Reading a binder, one substitution at a time

The target is the putative S-adenosylmethionine-dependent methyltransferase/MSMEI_2290 from Planctomycetia.

Target sequence: MNDLIEVVSDFTPKTAWEKHVTATRWGKYITDVEQRLILQGQELAGPPVTALEIGIGGGRWGKMLSDLGWQITGTDIDRASLDICLERIPHAECICVEPGSEEFPSPSESVRLLLGIEVSEMLECDWFIQEAQRVLEPGGVFVGVFQNRSSLRGLLKNWFPTKGDPNASTHYKVAYSPWRKQMTKHGFNMIEEEGLCWLPFFSRGSDSRMIPAAVAVEQWSGLRRMASLSPWIVFIAQKVG

Starting binder sequence: MLTKEEKEELVEDLHKILWKKLTKIAKSKGIDDVDDSDKELLRSWVNSLVDVFLIRIAKASGSNGPLEEFKKEYM

Every structure here is a computed model, and "stronger" or "weaker" is a label derived from those models, not a laboratory measurement.

If the binder's I to V at position 31, D to T at position 51 and I to V at position 55 were made together, would you call the result a stronger or weaker binder?

Prediction: Stronger, and plainly so; all three become part of the current lead. Position 51, in helix 2, changes most. D51 rests only on the target's L156, while T51 reaches L152, L155 and L156. A likely reason is that threonine, uncharged and with a methyl group, suits this leucine-rich patch better than an acid. V31, in a loop, keeps its contacts with the target's R209 and M210, and V55 gives up a contact with L229. The trial cannot divide the credit.

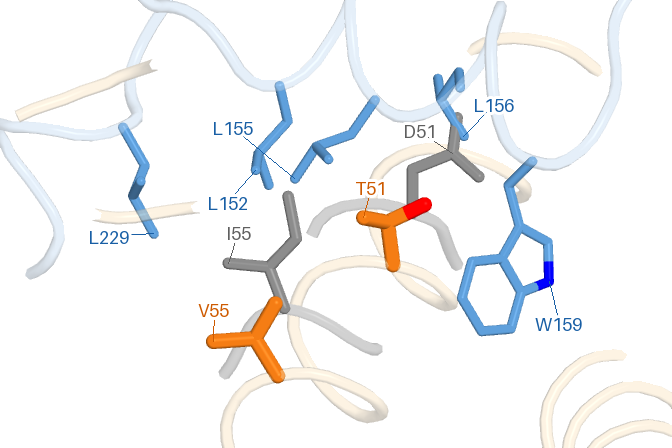
D51T and I55V in the binder, old side chains gray and new ones orange, with the target's L152, L155, L156, W159 and L229 in blue. Only one of the repeated predictions is pictured each time, with dashes for its possible hydrogen bonds; some don't hold up in repeat predictions, and the text doesn't count them.

Would A to Q at position 26 with V to I at position 52 disrupt binding to the target?

Prediction: Yes, binding is badly disrupted, and the lead stays as it is. In the lead, A26 on helix 1 sits against the target's M210, and V52 on helix 2 touches L152, W198, L223 and M226. With both substitutions the model settles on no reliable placement, so new contacts cannot be read. Glutamine is larger and more polar than alanine, which may suit the spot beside M210 poorly, but V52I could also contribute.

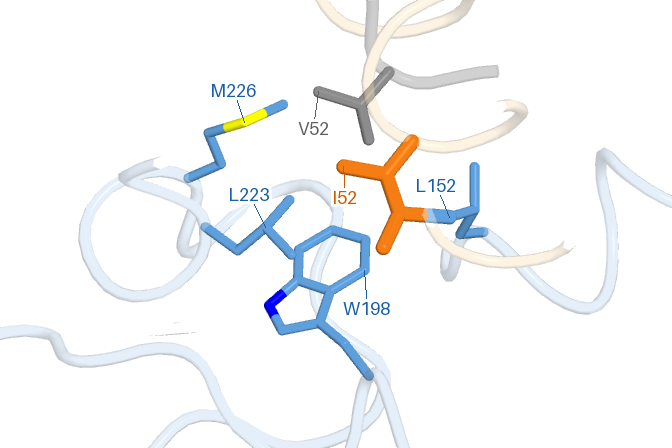
V52I in the binder, with the target's L152, W198, L223 and M226.

Are D to L at position 38, L to M at position 41 and T to I at position 51 expected to increase the affinity of the binder for the target?

Prediction: No; a large decrease is expected, and none is kept. All three sit on helix 2. D38 hydrogen-bonds to the target's S208 and touches M210, L41 lies against R204, and T51 covers the three leucines. The variant has no dependable modelled pose. One plausible cause is that leucine at 38 cannot form a side-chain hydrogen bond, though the trial does not isolate it.

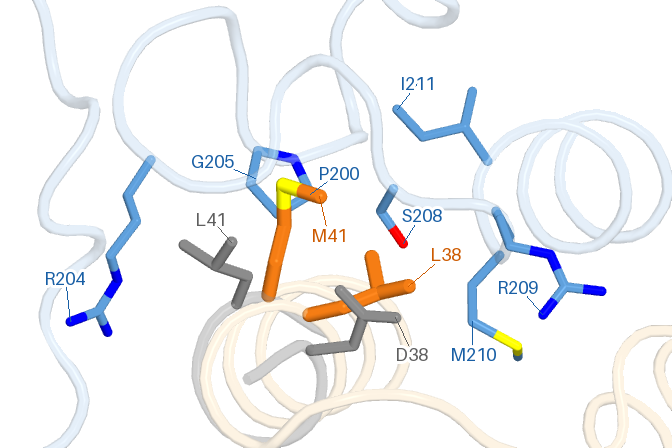
L41M and D38L in the binder, laid onto the earlier design's pose, with the target's P200, R204, G205, S208, R209, M210 and I211.

Compare the variant carrying K to L at position 29, T to I at position 51 and L to I at position 54 with the current lead: which binds the target more tightly?

Prediction: Neither; they look equivalent, so the lead is unchanged. On helix 1, L29 meets the target's P212 and A213 just as K29 does. On helix 2, I54 still meets W159, while I51 keeps L156 but loses L152 and L155. The contacts are largely preserved, which probably explains the tie. It also makes T51I a less likely culprit in the previous trial.

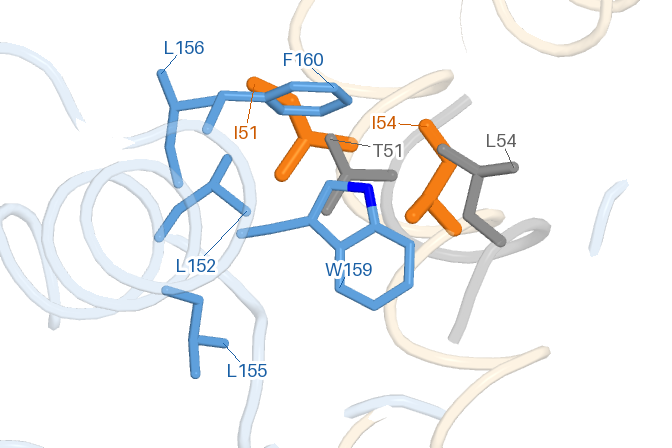
T51I and L54I in the binder, with the target's L152, L155, L156, W159 and F160.

Do E to N at position 40 and L to V at position 67 compromise recognition of the target?

Prediction: No, recognition improves plainly, and both substitutions join the lead. E40, on helix 2, forms a salt bridge with the target's R204; N40 has no lasting contact. Position 67, on helix 3, touches nothing steadily before or after. The gain is therefore not explained by the contacts, and it warns against assuming that every salt bridge is worth keeping.

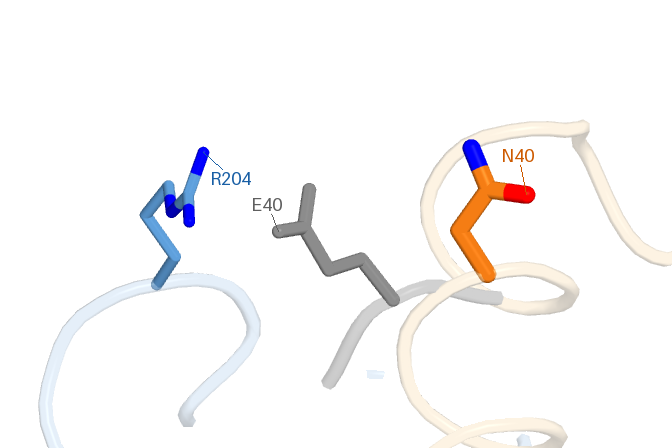
E40N in the binder, with the target's R204.

If K to G at position 21, L to F at position 42 and F to A at position 53 were made, would you call the result a stronger or weaker binder?

Prediction: Weaker, though not drastically; the lead stands. The binder shifts on the target. G21 on helix 1 loses K21's contact with W220, A53 on helix 2 loses F53's contact with S221, and V31 lets go of M210. F42, also on helix 2, keeps F201 and M210 and adds S208, I211 and A214. Trimming two side chains may cost more than the larger aromatic returns, but the separate effects are unknown.

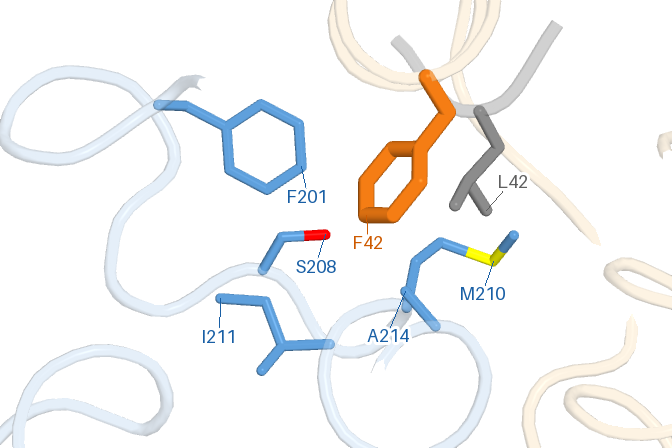
L42F in the binder, with the target's F201, S208, M210, I211 and A214.

Would I to V at position 25, A to M at position 26 and R to A at position 56 disrupt binding to the target?

Prediction: Yes, severely, and nothing is carried forward. On helix 1, I25 touches the target's A213 and A216, and A26 touches M210; on helix 2, R56 lies against M226. The variant's placement is too uncertain to interpret. Methionine is much bulkier than alanine, so crowding at position 26 is one possible cause among the three changes.

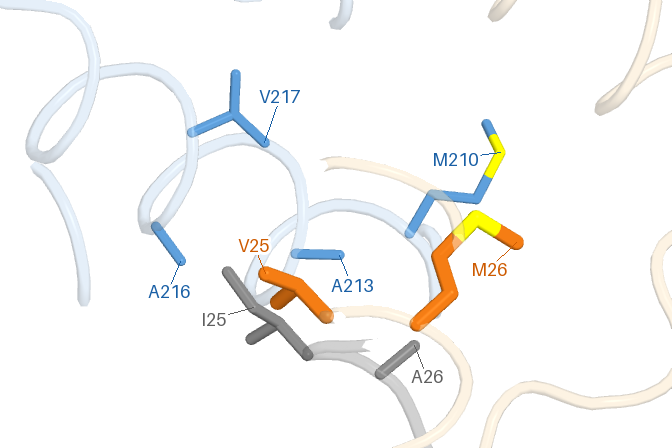
I25V and A26M in the binder, with the target's M210, A213, A216 and V217.

Is W to I at position 45 together with V to F at position 55 expected to increase the affinity of the binder for the target?

Prediction: No; a large decrease is expected, and the lead remains. W45, on helix 2, hydrogen-bonds through its side chain to the backbone of the target's W198 and covers L199, P200, A214 and V217. V55, further along the helix, has no steady contact. No convincing pose survives. Isoleucine cannot make that hydrogen bond, a probable contributor, though V55F is not ruled out.

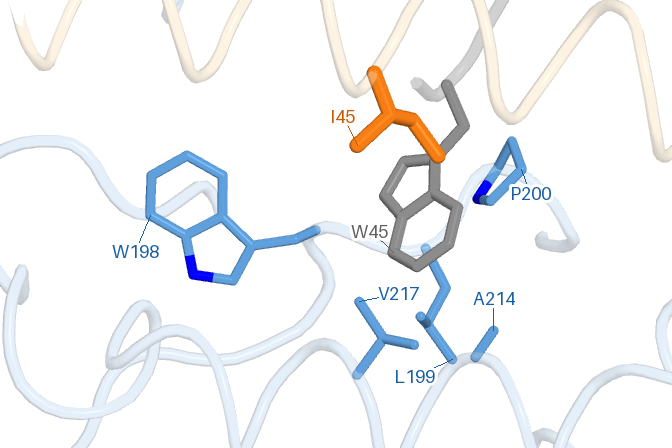
W45I in the binder, laid onto the earlier design's pose, with the target's W198, L199, P200, A214 and V217.

Compare the variant with G to E at position 30, V to E at position 31 and V to W at position 52 with the current lead: which binds the target more tightly?

Prediction: The current lead does, by a wide margin. G30's backbone hydrogen-bonds to the target's R209, and neighboring V31 touches R209 and M210, all from a loop. V52, on helix 2, fits among L152, W198, L223 and M226. The model finds no trustworthy arrangement for the variant. Tryptophan is far larger than valine and may not fit at 52, but the two added acids are equally open to suspicion.

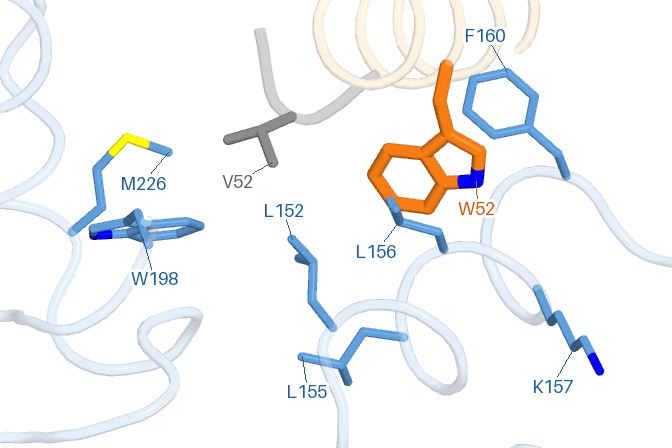
V52W in the binder, laid onto the earlier design's pose, with the target's L152, L155, L156, K157, F160, W198 and M226.

Do I to V at position 25, K to F at position 29 and L to F at position 42 compromise recognition of the target?

Prediction: No, recognition improves plainly, and all three enter the lead. The binder shifts again. On helix 1, V25 meets the target's A213 and V217, and F29 keeps P212 and A213 while adding A216. On helix 2, F42 trades M210 for P200 and keeps F201. W19 gains M210, and L22 and D38 gain F201, while K21 loses W220. More nonpolar surface may help here. V25 and F42, both present in losing trials, are evidently acceptable in this company.

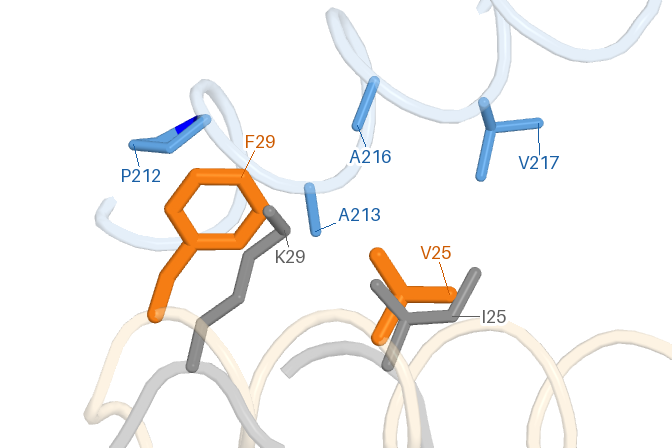
I25V and K29F in the binder, with the target's P212, A213, A216 and V217.

If S to K at position 48 and R to H at position 56 were made, would you call the result a stronger or weaker binder?

Prediction: Weaker, by a large margin; neither is kept. Both positions are on helix 2. K48 still touches the target's L156, as S48 does, and H56 settles on W159, where R56 makes only faint contacts with S150, L155 and W159. Meanwhile W45 loses its hydrogen bond to the backbone of W198. A long, charged lysine beside leucines may be unfavorable, but the pair is not separated.

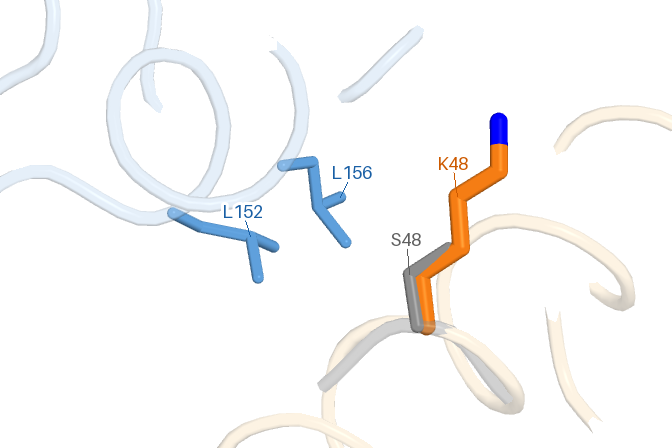
S48K in the binder, with the target's L152 and L156.

Would F to L at position 29, V to L at position 31 and L to S at position 41 disrupt binding to the target?

Prediction: Yes, drastically, and the lead holds. F29 on helix 1 covers the target's P212, A213 and A216, V31 in the loop touches R209, and L41 on helix 2 lies against P200 and F201. The variant yields no firm pose. Serine is small and polar, so it probably serves P200 and F201 poorly, although the other two changes may share the blame.

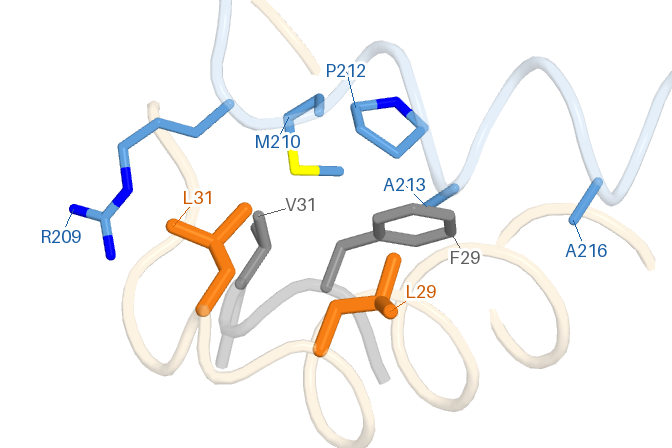
F29L and V31L in the binder, with the target's R209, M210, P212, A213 and A216.

Are V to Y at position 34, D to N at position 38 and K to T at position 59 expected to increase the affinity of the binder for the target?

Prediction: No; a large decrease is expected, and all three are dropped. V34, in the loop, touches the target's M210. On helix 2, D38 hydrogen-bonds to S208 and meets F201 and M210, while K59 only grazes W159. Again the modelled placement is unreliable. Tyrosine is much bulkier than valine and may crowd M210, but losing D38's charge could matter too.

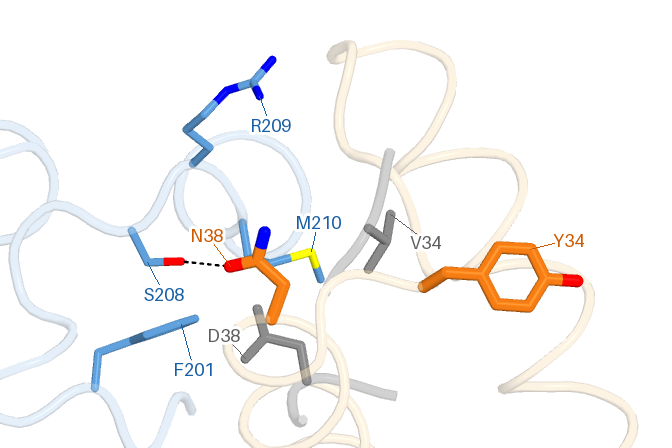
D38N and V34Y in the binder, with the target's F201, S208, R209 and M210.

Compare the variant carrying L to Q at position 22 and D to N at position 33 with the current lead: which binds the target more tightly?

Prediction: The current lead does, and the gap is large. On helix 1, L22 touches the target's F201, M210 and A213; Q22 keeps M210, gains A214 and loses the other two. In the loop, the backbone hydrogen bond from position 33 to R209 persists. A polar glutamine in a nonpolar pocket is the likelier problem, since position 33 keeps its contact.

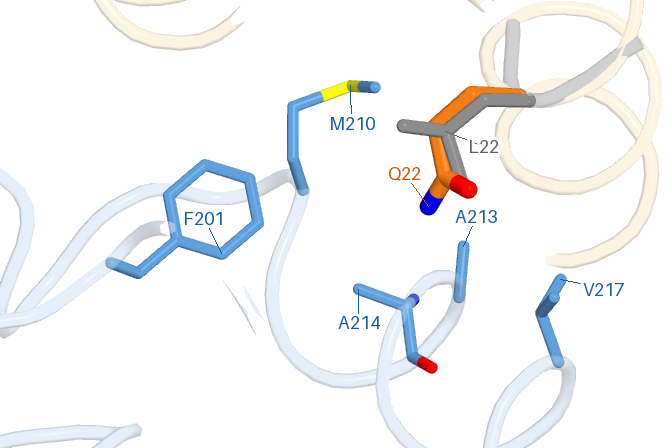
L22Q in the binder, with the target's F201, M210, A213, A214 and V217.

Do L to I at position 2, R to F at position 56 and M to L at position 75 compromise recognition of the target?

Prediction: No, recognition improves plainly, and all three are carried forward. On helix 2, F56 replaces R56's faint contacts with a firm one on the target's L155. Near the end of the chain, L75 gains F160 as Y74 loses it. Position 2 touches nothing steadily. S48 also gains L152, V67 gains W159 and F70 gains F160. An aromatic ring probably suits L155 better than a charged arginine, but the gain belongs to the set.

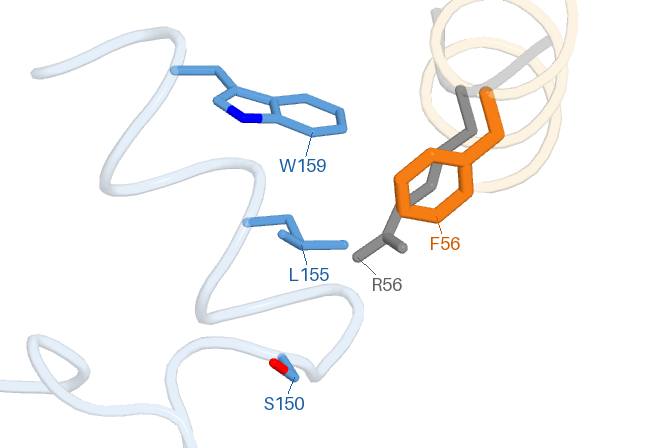
R56F in the binder, with the target's S150, L155 and W159.

If V to I at position 31, D to Y at position 38 and L to F at position 41 were made, would you call the result a stronger or weaker binder?

Prediction: Weaker, by a large margin, so the lead is untouched. V31 touches the target's R209, D38 hydrogen-bonds to S208 and meets F201 and M210, and L41 lies against P200 and F201. The variant has no settled pose. Replacing a small acid with a large aromatic at 38 is a plausible cause, but not an isolated one.

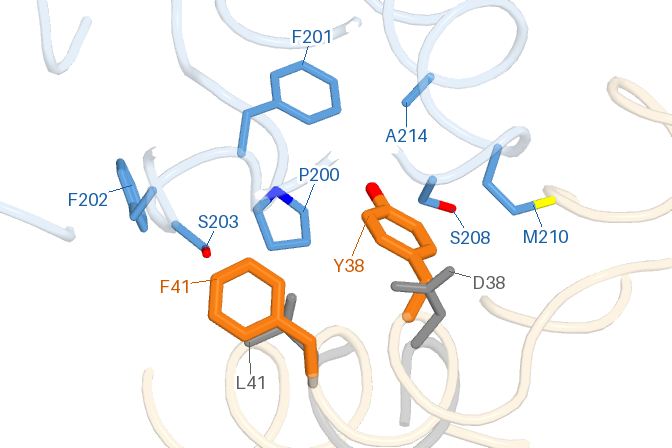
D38Y and L41F in the binder, with the target's P200, F201, F202, S203, S208, M210 and A214.

The overall best is therefore the design carrying L2I, R56F and M75L on top of the earlier gains, and it is predicted to bind far better than the start.

Final binder sequence: MITKEEKEELVEDLHKILWKKLTKVAKSFGVDDVDDSDKNLFRSWVNSLVTVFLVFIAKASGSNGPVEEFKKEYL

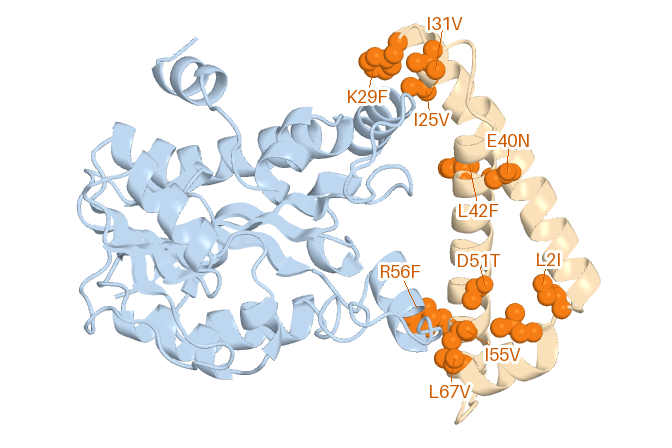
The whole final complex, target pale blue and binder pale orange, with the side chains that differ from the start as orange spheres.

What does this target want from a binder? The predictions favor a mostly nonpolar surface with a few well-placed polar contacts. On helix 1, they favor leucine at 22, small alanine at 26, and phenylalanine at 29 against P212, A213 and A216; valine at 25 is acceptable. On helix 2, they favor aspartate at 38 for S208, leucine at 41 and phenylalanine at 42 for P200 and F201, and tryptophan at 45 for the backbone of W198. Further along, compact serine at 48 and valine at 52 face L152 and L156, and phenylalanine at 56 meets L155. In the loop, valine appears at both 31 and 34.

What to avoid is less certain, because substitutions always came in groups. Still, every group that altered 22, 26, 38, 41, 45, 48 or 52 is predicted to be far worse. The cautious reading is to leave those positions alone, and to be wary of polar groups at 22, added bulk at 26, 34 and 52, and new charge at 30, 31 and 48.